# Substitutions in an antibody against a Dabb family protein

The target is a Dabb family protein from Acidobacteriota.

Target sequence: MIRHIVLFKFNSNVTEAERAAVVAGFKAMPAAIAEIRDLEAGLNVVASPRAYDLALIVTFANRQDLERYVTHPAHLPAAQRGIDACAHIVSVDYETMH

Starting antibody Fv, with each chain numbered sequentially: VH: EVQLVQSGAEVKKPGASVKVSCKASGFENDNFNSHWVRQRPGQGLEWIGWIITIYGGTMFDPKFQGKARITVDASISTAYLELSRLRSDDTAVYYCSRINYMYWGQGTLVTVSS VL: AVVMTQTPLSLPVTLGQPASISCKSSQSLRLGGEYNYLNWFQQRPGQSPKRLIYLGEYRDSGVPDRFSGSGSGTDFTLKISRVEAEDLGVYYCWQDLKVRITFGQGTKLEIK

Co-folded model of the target and the binder:
């Protein structure tokens, strides 16, 4: 399994409604993207100097499925909206047993 | 102050190319994603395409595929739209936009005439 | 592609009176049951477009509360409760549900 984790820090002008809509857009992807084995997205609830604002966690069977996901028509608009709204984005992709 | 400043008006002959610049200043973002839109005289808005710099990818309306190119020079915080094989019906104001269309450049008039 | 249809294309108004603009999409713009990926631009004469309403109903920063967006799925409305001279111009709906962005034809708000 491949686990894809993305942390987003929004531009300060992005509203609560826009942030929530970015989350909802990610949560709608599994219905349209068969390669997604599991997906979790959530807004940060703990203030700290090192905190980011949104976590996206996606699980794929293998690297090929992750690559298909990246260019998938249902992923691109959600990715564009989320990435374009953010000041900073970091990610990690790793192999897992689950 | 957050702003997008575009290059000045251009006059071109049919068959030429044009490159419009869009310099970003005051943005918190470490990406240089941009959207490009045009407006022909007396007409509505037409989407040209966008770039997501993290993926290095571009997407265009089919009408502009192979005609338009979007690039970024991150060292000067500037995005570019290049149009090739210009025709008279490419005469328009060209706009750049960022952060899900929250910010817009002032527009660049490109005039294509014989 | 998602086709966006605005009515009317020209809307004559009297200052101080309400105005209403309709936007219909060829497919639902609602995703996940919660949000509509339908937005409105305002373009004053000689100016760049300005984002006015996002996600069907939310006003962007600095937009007066006389502007409101409503609707869901395929049918959307922009209302101006009391038209002022600064509101004259062209209004566009547009969708960002799909990667290919599409715009309505525009509605010109002008004095009767």
């Amino acid at each position: 399994m491949i686990r894809h984790i993305v942390l987003f820090k929004f531009n300060s002008n992005v509203t609560e409604a826009e942030r929530a809509a970015v989350v909802a857009g990610f949560k709608a992807m599994p219905a349209a993207i068969a390669e997604i084995r599991d997906l979790e997205a959530g807004l940060n609830v703990v203030a700290s100097p090192r905190a980011y604002d949104l976590a996206l966690i996606v699980t794929f069977a293998n690297r090929q499925d992750l690559e298909r996901y990246v260019t998938h028509p249902a992923h691109l608009p959600a990715a564009q909206r989320g990435i374009d709204a953010c000041a900073h984005i970091v990610s990690v992709d790793y192999e897992t047993m689950h | 102050e957050v702003q997008l400043v575009q290059s000045g008006a251009e006059v071109k002959k049919p068959g030429a190319s044009v490159k419009v610049s869009c310099k970003a200043s005051g943005f918190e973002n470490d990406n240089f994603n941009s959207h490009w839109v045009r407006q022909r005289p007396g007409q509505g808005l037409e989407w040209i395409g966008w770039i997501i710099t993290i993926y290095g990818g571009t997407m265009f309306d089919p009408k502009f595929q192979g005609k338009a190119r979007i690039t970024v020079d991150a060292s000067i915080s500037t995005a570019y739209l290049e149009l090739s094989r210009l025709r008279s019906d490419d005469t328009a104001v060209y706009y750049c936009s960022r952060i899900n269309y929250m910010y817009w450049g002032q527009g660049t008039l490109v005039t294509v005439s014989s | 592609a998602v086709v966006m249809t605005q009515t009317p294309l020209s809307l004559p108004v009297t200052l101080g009176q309400p105005a209403s603009i309709s936007c219909k999409s060829s497919q639902s713009l609602r995703l996940g049951g919660e949000y509509n990926y339908l937005n409105w631009f305002q373009q004053r004469p000689g100016q760049s477009p300005k984002r006015l309403i996002y996600l069907g109903e939310y006003r962007d920063s600095g937009v007066p509360d006389r502007f409101s967006g409503s609707g869901s799925g395929t049918d959307f409305t922009l209302k101006i409760s009391r038209v002022e001279a600064e509101d004259l111009g062209v209004y566009y709906c547009w969708q960002d549900l799909k990667v290919r962005i599409t715009f309505g034809q525009g509605t010109k708000l002008e004095i009767k």

Every structure and binding outcome here is a computed prediction, with no experimental measurement behind it.

## The first loop of each chain

Step 1 makes heavy N33V in CDR-H1, which is predicted to leave binding about the same. The asparagine rests against target D84, while the branched, nonpolar valine also reaches Q80 and I83 on the same helix. Meanwhile, heavy N31, H35 and N100 lose hydrogen bonds to target C86, Q80 and R81, respectively. The added packing may simply offset those losses, and the starting design remains the best design so far.

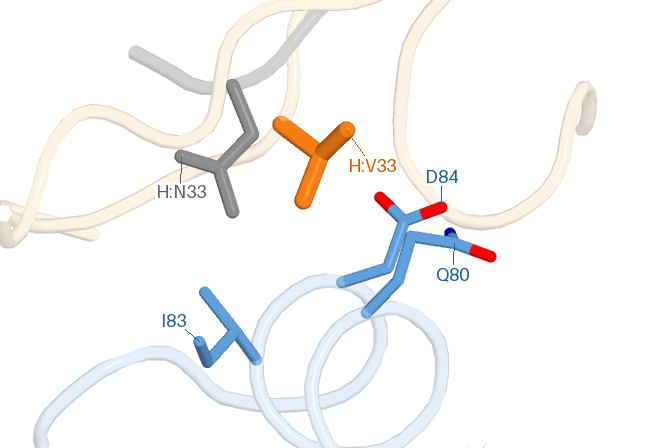
Heavy N33V beside target Q80, I83 and D84, with the old side chain in gray, the new one in orange and target residues in blue. These views use one predicted model apiece and draw its polar contacts as dashes; the text follows the consensus of the predictions, so the two can differ.

In step 2, light G32M in CDR-L1 is expected to have little effect on affinity. Glycine has no lasting contact here, whereas methionine stretches across target A24, K27 and A28. Covering a helix surface can be favorable, but holding a flexible side chain still has a cost, which may cancel the gain. Glycine stays.

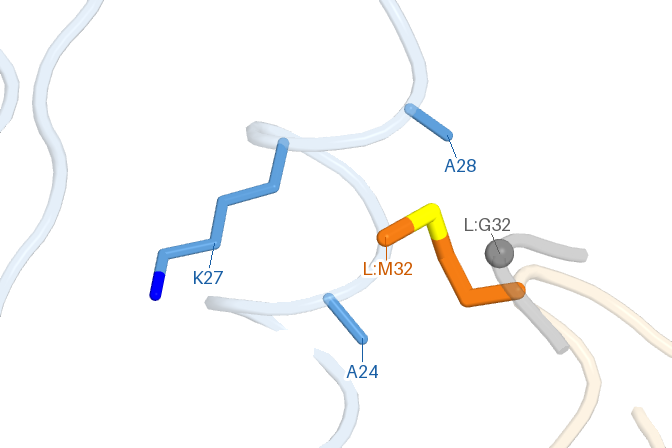
Light G32M with target A24, K27 and A28.

Heavy N29T, in CDR-H1, is step 3 and is predicted to be tolerated without benefit. Asparagine forms hydrogen bonds with target N11 and the backbone of C86. Threonine instead lies against target A87 and bonds to its backbone, while heavy I99 gains contact with target N11. This looks like an even exchange, and it is not carried forward.

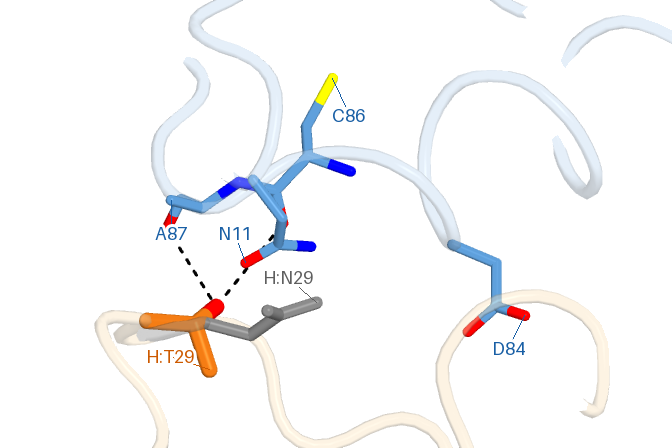
Heavy N29T among target N11, D84, C86 and A87.

## CDR-H3, CDR-L3 and the helix around target R81

Step 4 combines heavy M102K + light D96K, with no appreciable change in predicted binding. In CDR-H3, heavy M102 only grazes target N13 and E18, and its replacement grazes N13 alone. In CDR-L3, light K96 keeps the backbone hydrogen bond to target R81 and adds a salt bridge to D84.

Nearby, heavy N100 and light L97 gain hydrogen bonds, but heavy H35 lets go of target Q80 and heavy N29 loses its bond to target N11. An attractive charge pair may bring no net benefit when the surrounding network rearranges. Neither substitution is kept.

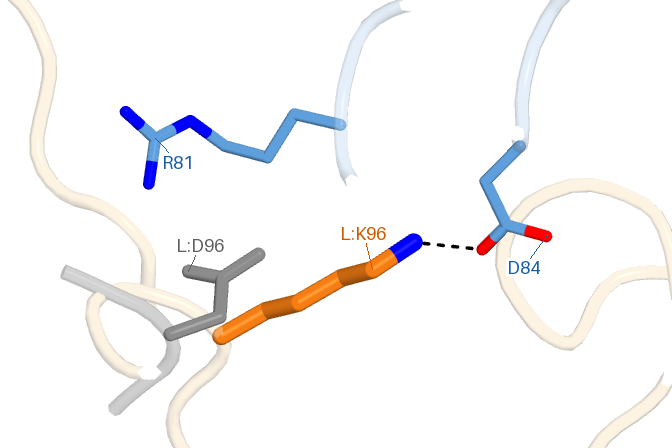
Light D96K next to target R81 and D84.

For step 5, heavy N100Y + light Y35R is predicted to impair binding. The bulkier tyrosine in CDR-H3 still bonds to the backbone of target R81 and lies against R81 and A85, but the backbone hydrogen bonds from heavy positions 99 and 100 to target D84 disappear. In CDR-L1, light Y35 covers target A20, A21 and A24, a small nonpolar patch suited to a flat ring, whereas arginine reaches only A20. Either loss could explain the result, and the pair is set aside.

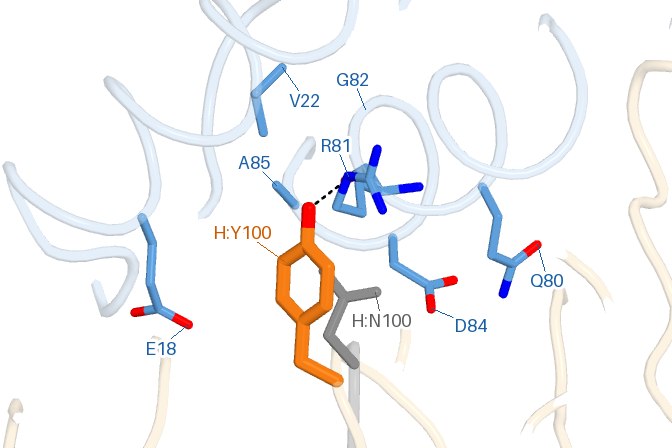
Heavy N100Y with target residues including Q80, R81, D84 and A85.

Step 6 introduces light V99A in CDR-L3 and is expected to enhance affinity. Valine sits against target L76 and P77, while the smaller alanine only brushes them. The contacts alone do not explain the gain, although a smaller side chain might relieve crowding or suit the loop's shape. The variant with light A99 becomes the best design so far.

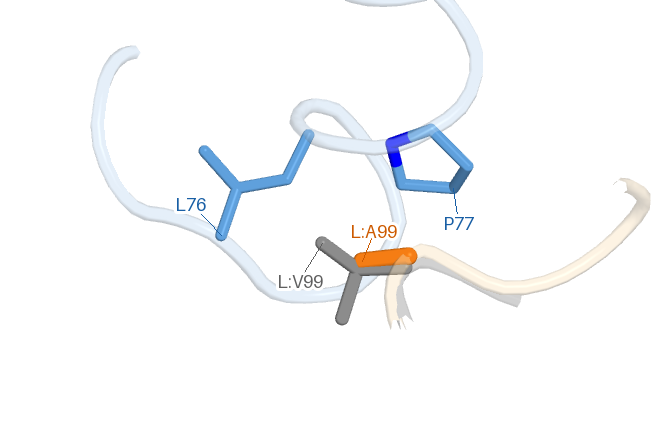
Light V99A facing target L76 and P77.

## CDR-L1, CDR-H1 and their neighbors

Step 7 tries light G32M on this new background, and predicted binding is essentially unchanged. Methionine again meets target A24, K27 and A28, where glycine has no stable contact. Together with step 2, this suggests that covering the patch with methionine adds little. It is not retained.

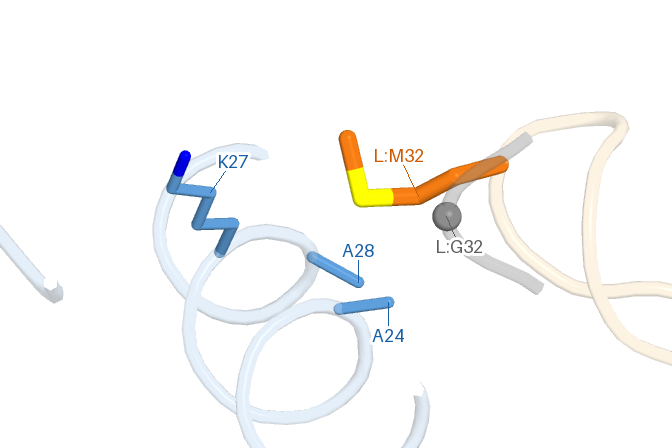
Light G32M alongside target A24, K27 and A28.

Heavy N33V returns in step 8 and is predicted to be neutral. Valine again extends the contact from target D84 to Q80 and I83, and light A99 settles against target L76 and P77. However, heavy H35 loses target Q80, and heavy Y55 loses target H75. The hydrogen bond from heavy H35 to target Q80 disappears in both valine steps, hinting that the new packing comes at this neighbor's expense. Asparagine stays.

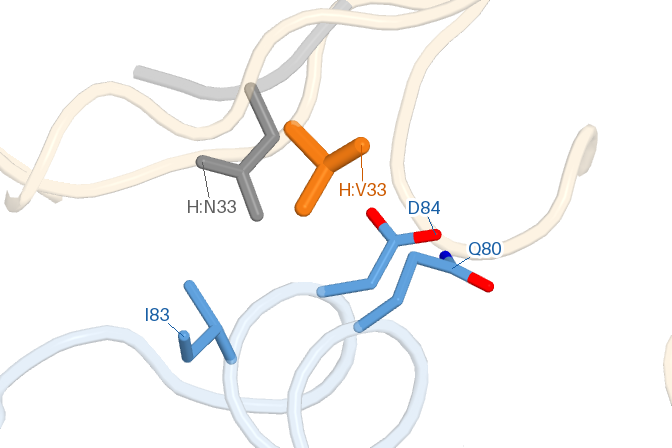
Heavy N33V with target Q80, I83 and D84.

In step 9, heavy E28M + heavy I99L is expected to leave affinity much as it is. Glutamate in CDR-H1 forms hydrogen bonds with the side chain and backbone of target S12; methionine gives these up and merely skims A87. Leucine in CDR-H3 preserves the backbone bond to target D84, which needs no particular side chain, and adds contact with N11 and A85. Heavy N29 also loses its hydrogen bonds. New packing may compensate for lost polar contacts, but the pair is not adopted.

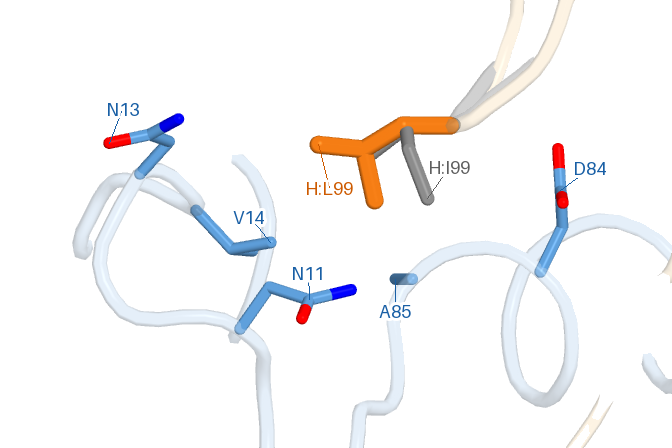
Heavy I99L among target N11, N13, V14, D84 and A85.

Step 10 pairs heavy D30I + light L55S, a combination predicted to be damaging. In CDR-H1, isoleucine retains the main-chain hydrogen bond to target A87 but loses aspartate's hydrogen bond and packing with H88. In CDR-L2, leucine lies across target A17, E18 and A21, whereas the small, polar serine hardly reaches A21. Both substitutions remove contacts, so their shares of the cost cannot be separated. Both are discarded.

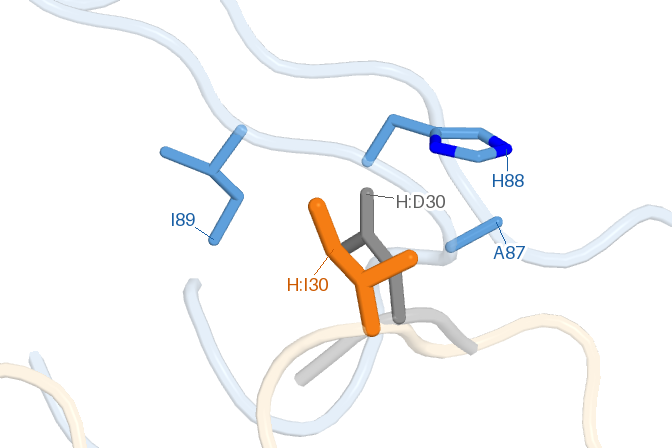
Heavy D30I beside target A87, H88 and I89.

With heavy N29S + light Y37F, step 11 is predicted to improve binding. Serine in CDR-H1 maintains asparagine's hydrogen bonds to target N11 and the C86 backbone, though it no longer rests on A87. In CDR-L1, removing the tyrosine hydrogen-bonding group replaces a bond to the backbone of target A21 with nonpolar contact, and the ring stays against R81.

A compact polar residue may fit the first site more easily, and a plain ring may suit the alanine at the second. Neither effect is isolated, and both substitutions enter the best design so far.

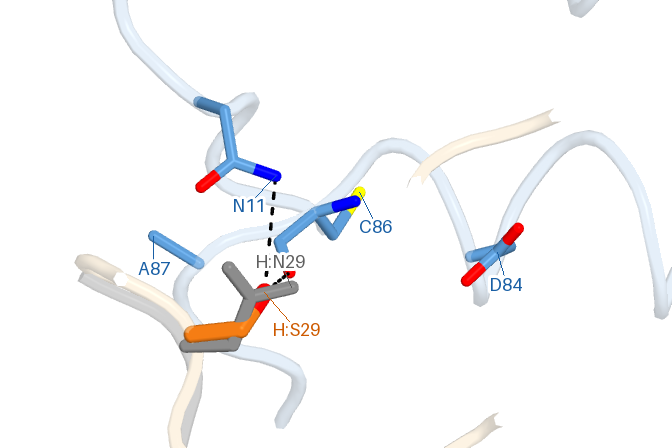
Heavy N29S with target N11, D84, C86 and A87.

## The surfaces near target T15, L76 and C86

Step 12, light Y54F + light A99L, is expected to reduce affinity. At framework position 54, the ring still lies against target T15 and E18, but the hydrogen bond to T15 goes with the hydroxyl. Leucine in CDR-L3 restores the contact with target L76 and P77 that valine makes in the starting design. The lost bond may matter, and step 6 suggests that renewed bulk could also be costly. The pair is dropped.

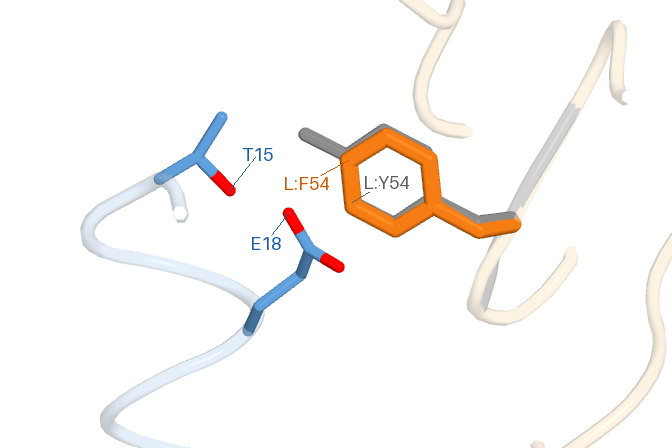
Light Y54F next to target T15 and E18.

In step 13, heavy N31W + light A99K is predicted to impair binding. Asparagine in CDR-H1 bonds to the backbone of target C86, while tryptophan finds no lasting partner on the target. In CDR-L3, lysine reaches target P73 in place of alanine's faint contact with L76 and P77. The result fits a preference for a small residue at light 99, although tryptophan could contribute too. Neither is carried forward.

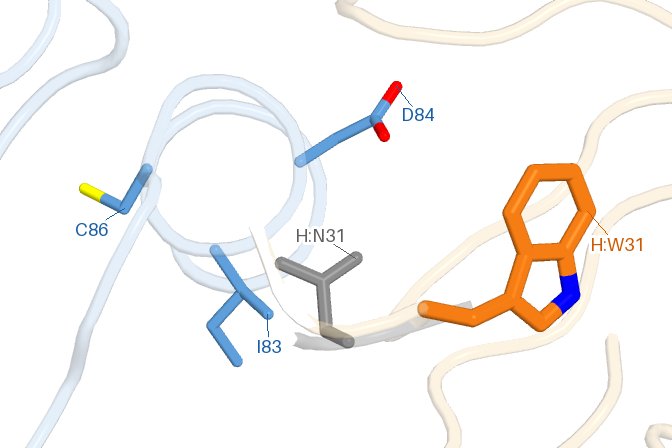
Heavy N31W with target I83, D84 and C86.

Heavy N31Y + heavy G57I makes up step 14 and is predicted to be advantageous. Tyrosine also gives up the bond to target C86 without forming a stable contact of its own. In CDR-H2, isoleucine meets the nonpolar target L76, where glycine offers no side chain. CDR-H1 appears to resettle: heavy F32 gains target I83 and I89, heavy N33 bonds to the backbone of target Q80, and heavy D30 loses its main-chain bond to target A87.

The benefit could come from the new isoleucine contact, the rearranged loop or both. The pair joins the best design so far.

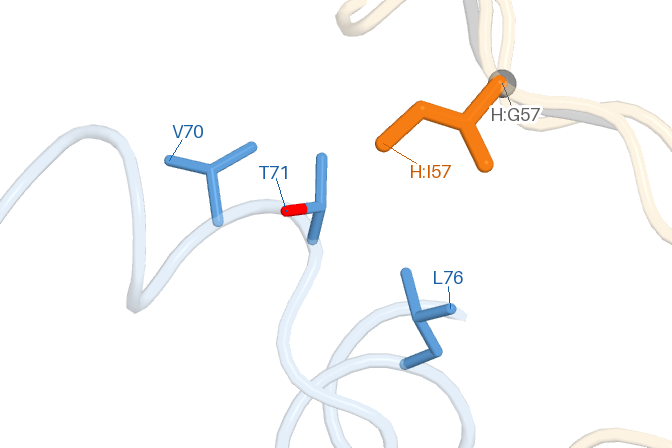
Heavy G57I near target V70, T71 and L76.

## The loop at target N11 to N13

Step 15 makes heavy Y103G in CDR-H3, which is expected to reduce affinity. Tyrosine forms a hydrogen bond with target N13, and glycine has no stable contact. Farther away, heavy D30 and Y31 gain hydrogen bonds to the target strand from A87 to I89, but heavy F32 loses target I83 and I89. These losses, perhaps with greater loop flexibility, seem to outweigh the new bonds. Tyrosine stays.

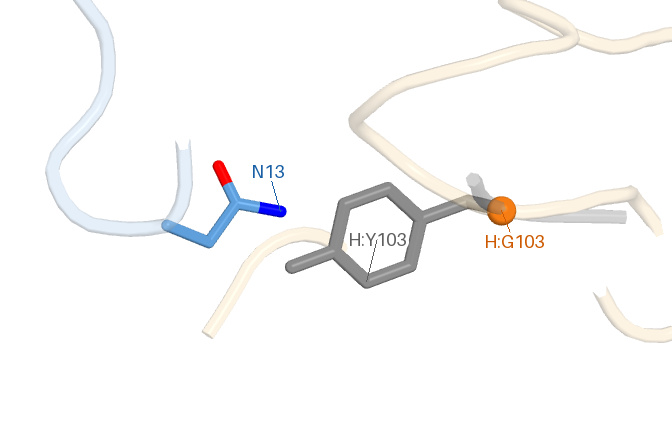
Heavy Y103G beside target N13.

In step 16, heavy E28S + heavy M102N is predicted to be damaging. Glutamate in CDR-H1 lies against target N11 and S12 and forms hydrogen bonds with S12, whereas the shorter serine only brushes A87 and H88. In CDR-H3, asparagine loses methionine's contact with target N13. Heavy F32 again leaves target I83 and I89, although heavy Y31 and Y101 gain contacts. A looser hold on the target loop is a plausible cause, but other replacements at these positions are tolerated in steps 4 and 9, so neither original residue is shown to be essential. The pair is not kept.

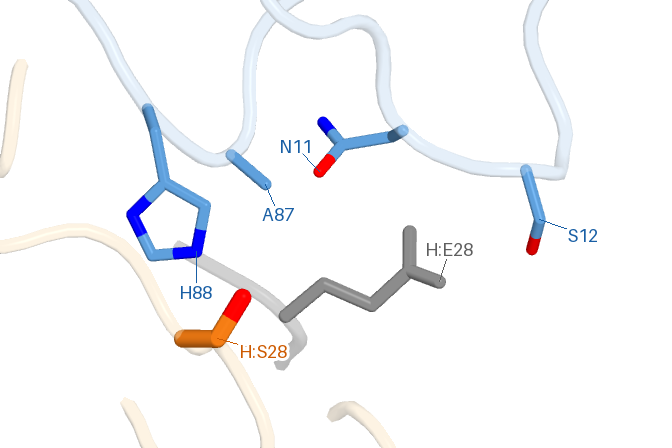
Heavy E28S with target N11, S12, A87 and H88.

## The whole interface

The best design overall carries heavy N29S + heavy N31Y + heavy G57I + light Y37F + light V99A and is predicted to bind far better than the starting antibody. Its interface is modelled with confidence.

Final sequence: VH: EVQLVQSGAEVKKPGASVKVSCKASGFESDYFNSHWVRQRPGQGLEWIGWIITIYGITMFDPKFQGKARITVDASISTAYLELSRLRSDDTAVYYCSRINYMYWGQGTLVTVSS VL: AVVMTQTPLSLPVTLGQPASISCKSSQSLRLGGEYNFLNWFQQRPGQSPKRLIYLGEYRDSGVPDRFSGSGSGTDFTLKISRVEAEDLGVYYCWQDLKARITFGQGTKLEIK

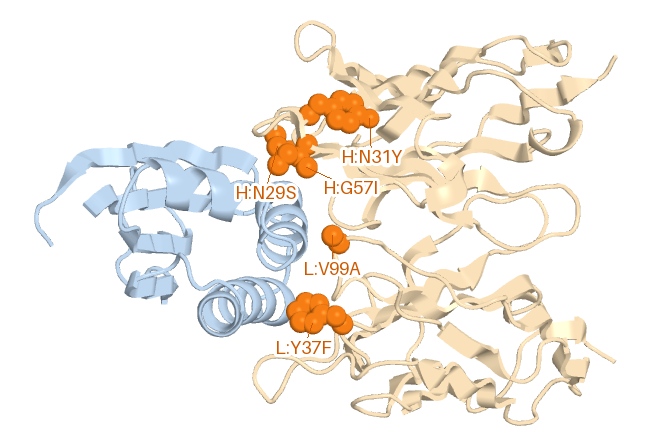
The final complex, with the target in pale blue, the binder in pale orange and side chains that differ from the start as orange spheres.

The predictions favor a polar center surrounded by nonpolar packing. Heavy N33, H35 and N100, with the backbones of heavy I99 and light D96 and L97, form the hydrogen-bond network around target Q80, R81 and D84. Beside it, aromatic and aliphatic side chains at heavy 32, 50, 52, 54, 55 and 57 cover a surface that includes target V70, L76, I83 and I89.

On the target helix from A17 to A28, the favored design places rings at light 35, 37 and 58, leucines at light 31 and 55, and the positive charge of light R51 against target E18. The adjoining target loop takes polar partners: heavy E28 at S12, heavy Y103 at N13 and light Y54 at T15. Alanine at light 99 is the only gain isolated to one substitution. Heavy S29 with light F37, and heavy Y31 with heavy I57, are supported only as pairs.

The predictions argue against larger side chains at light 99 and against glycine at heavy 103. With less certainty, because the substitutions come in pairs, they also disfavor a bulky ring at heavy 100, less coverage of the target's alanine patch and the loss of polar contacts around target S12 and T15. Extra contact alone, as with methionine at light 32 or valine at heavy 33, brings no predicted advantage.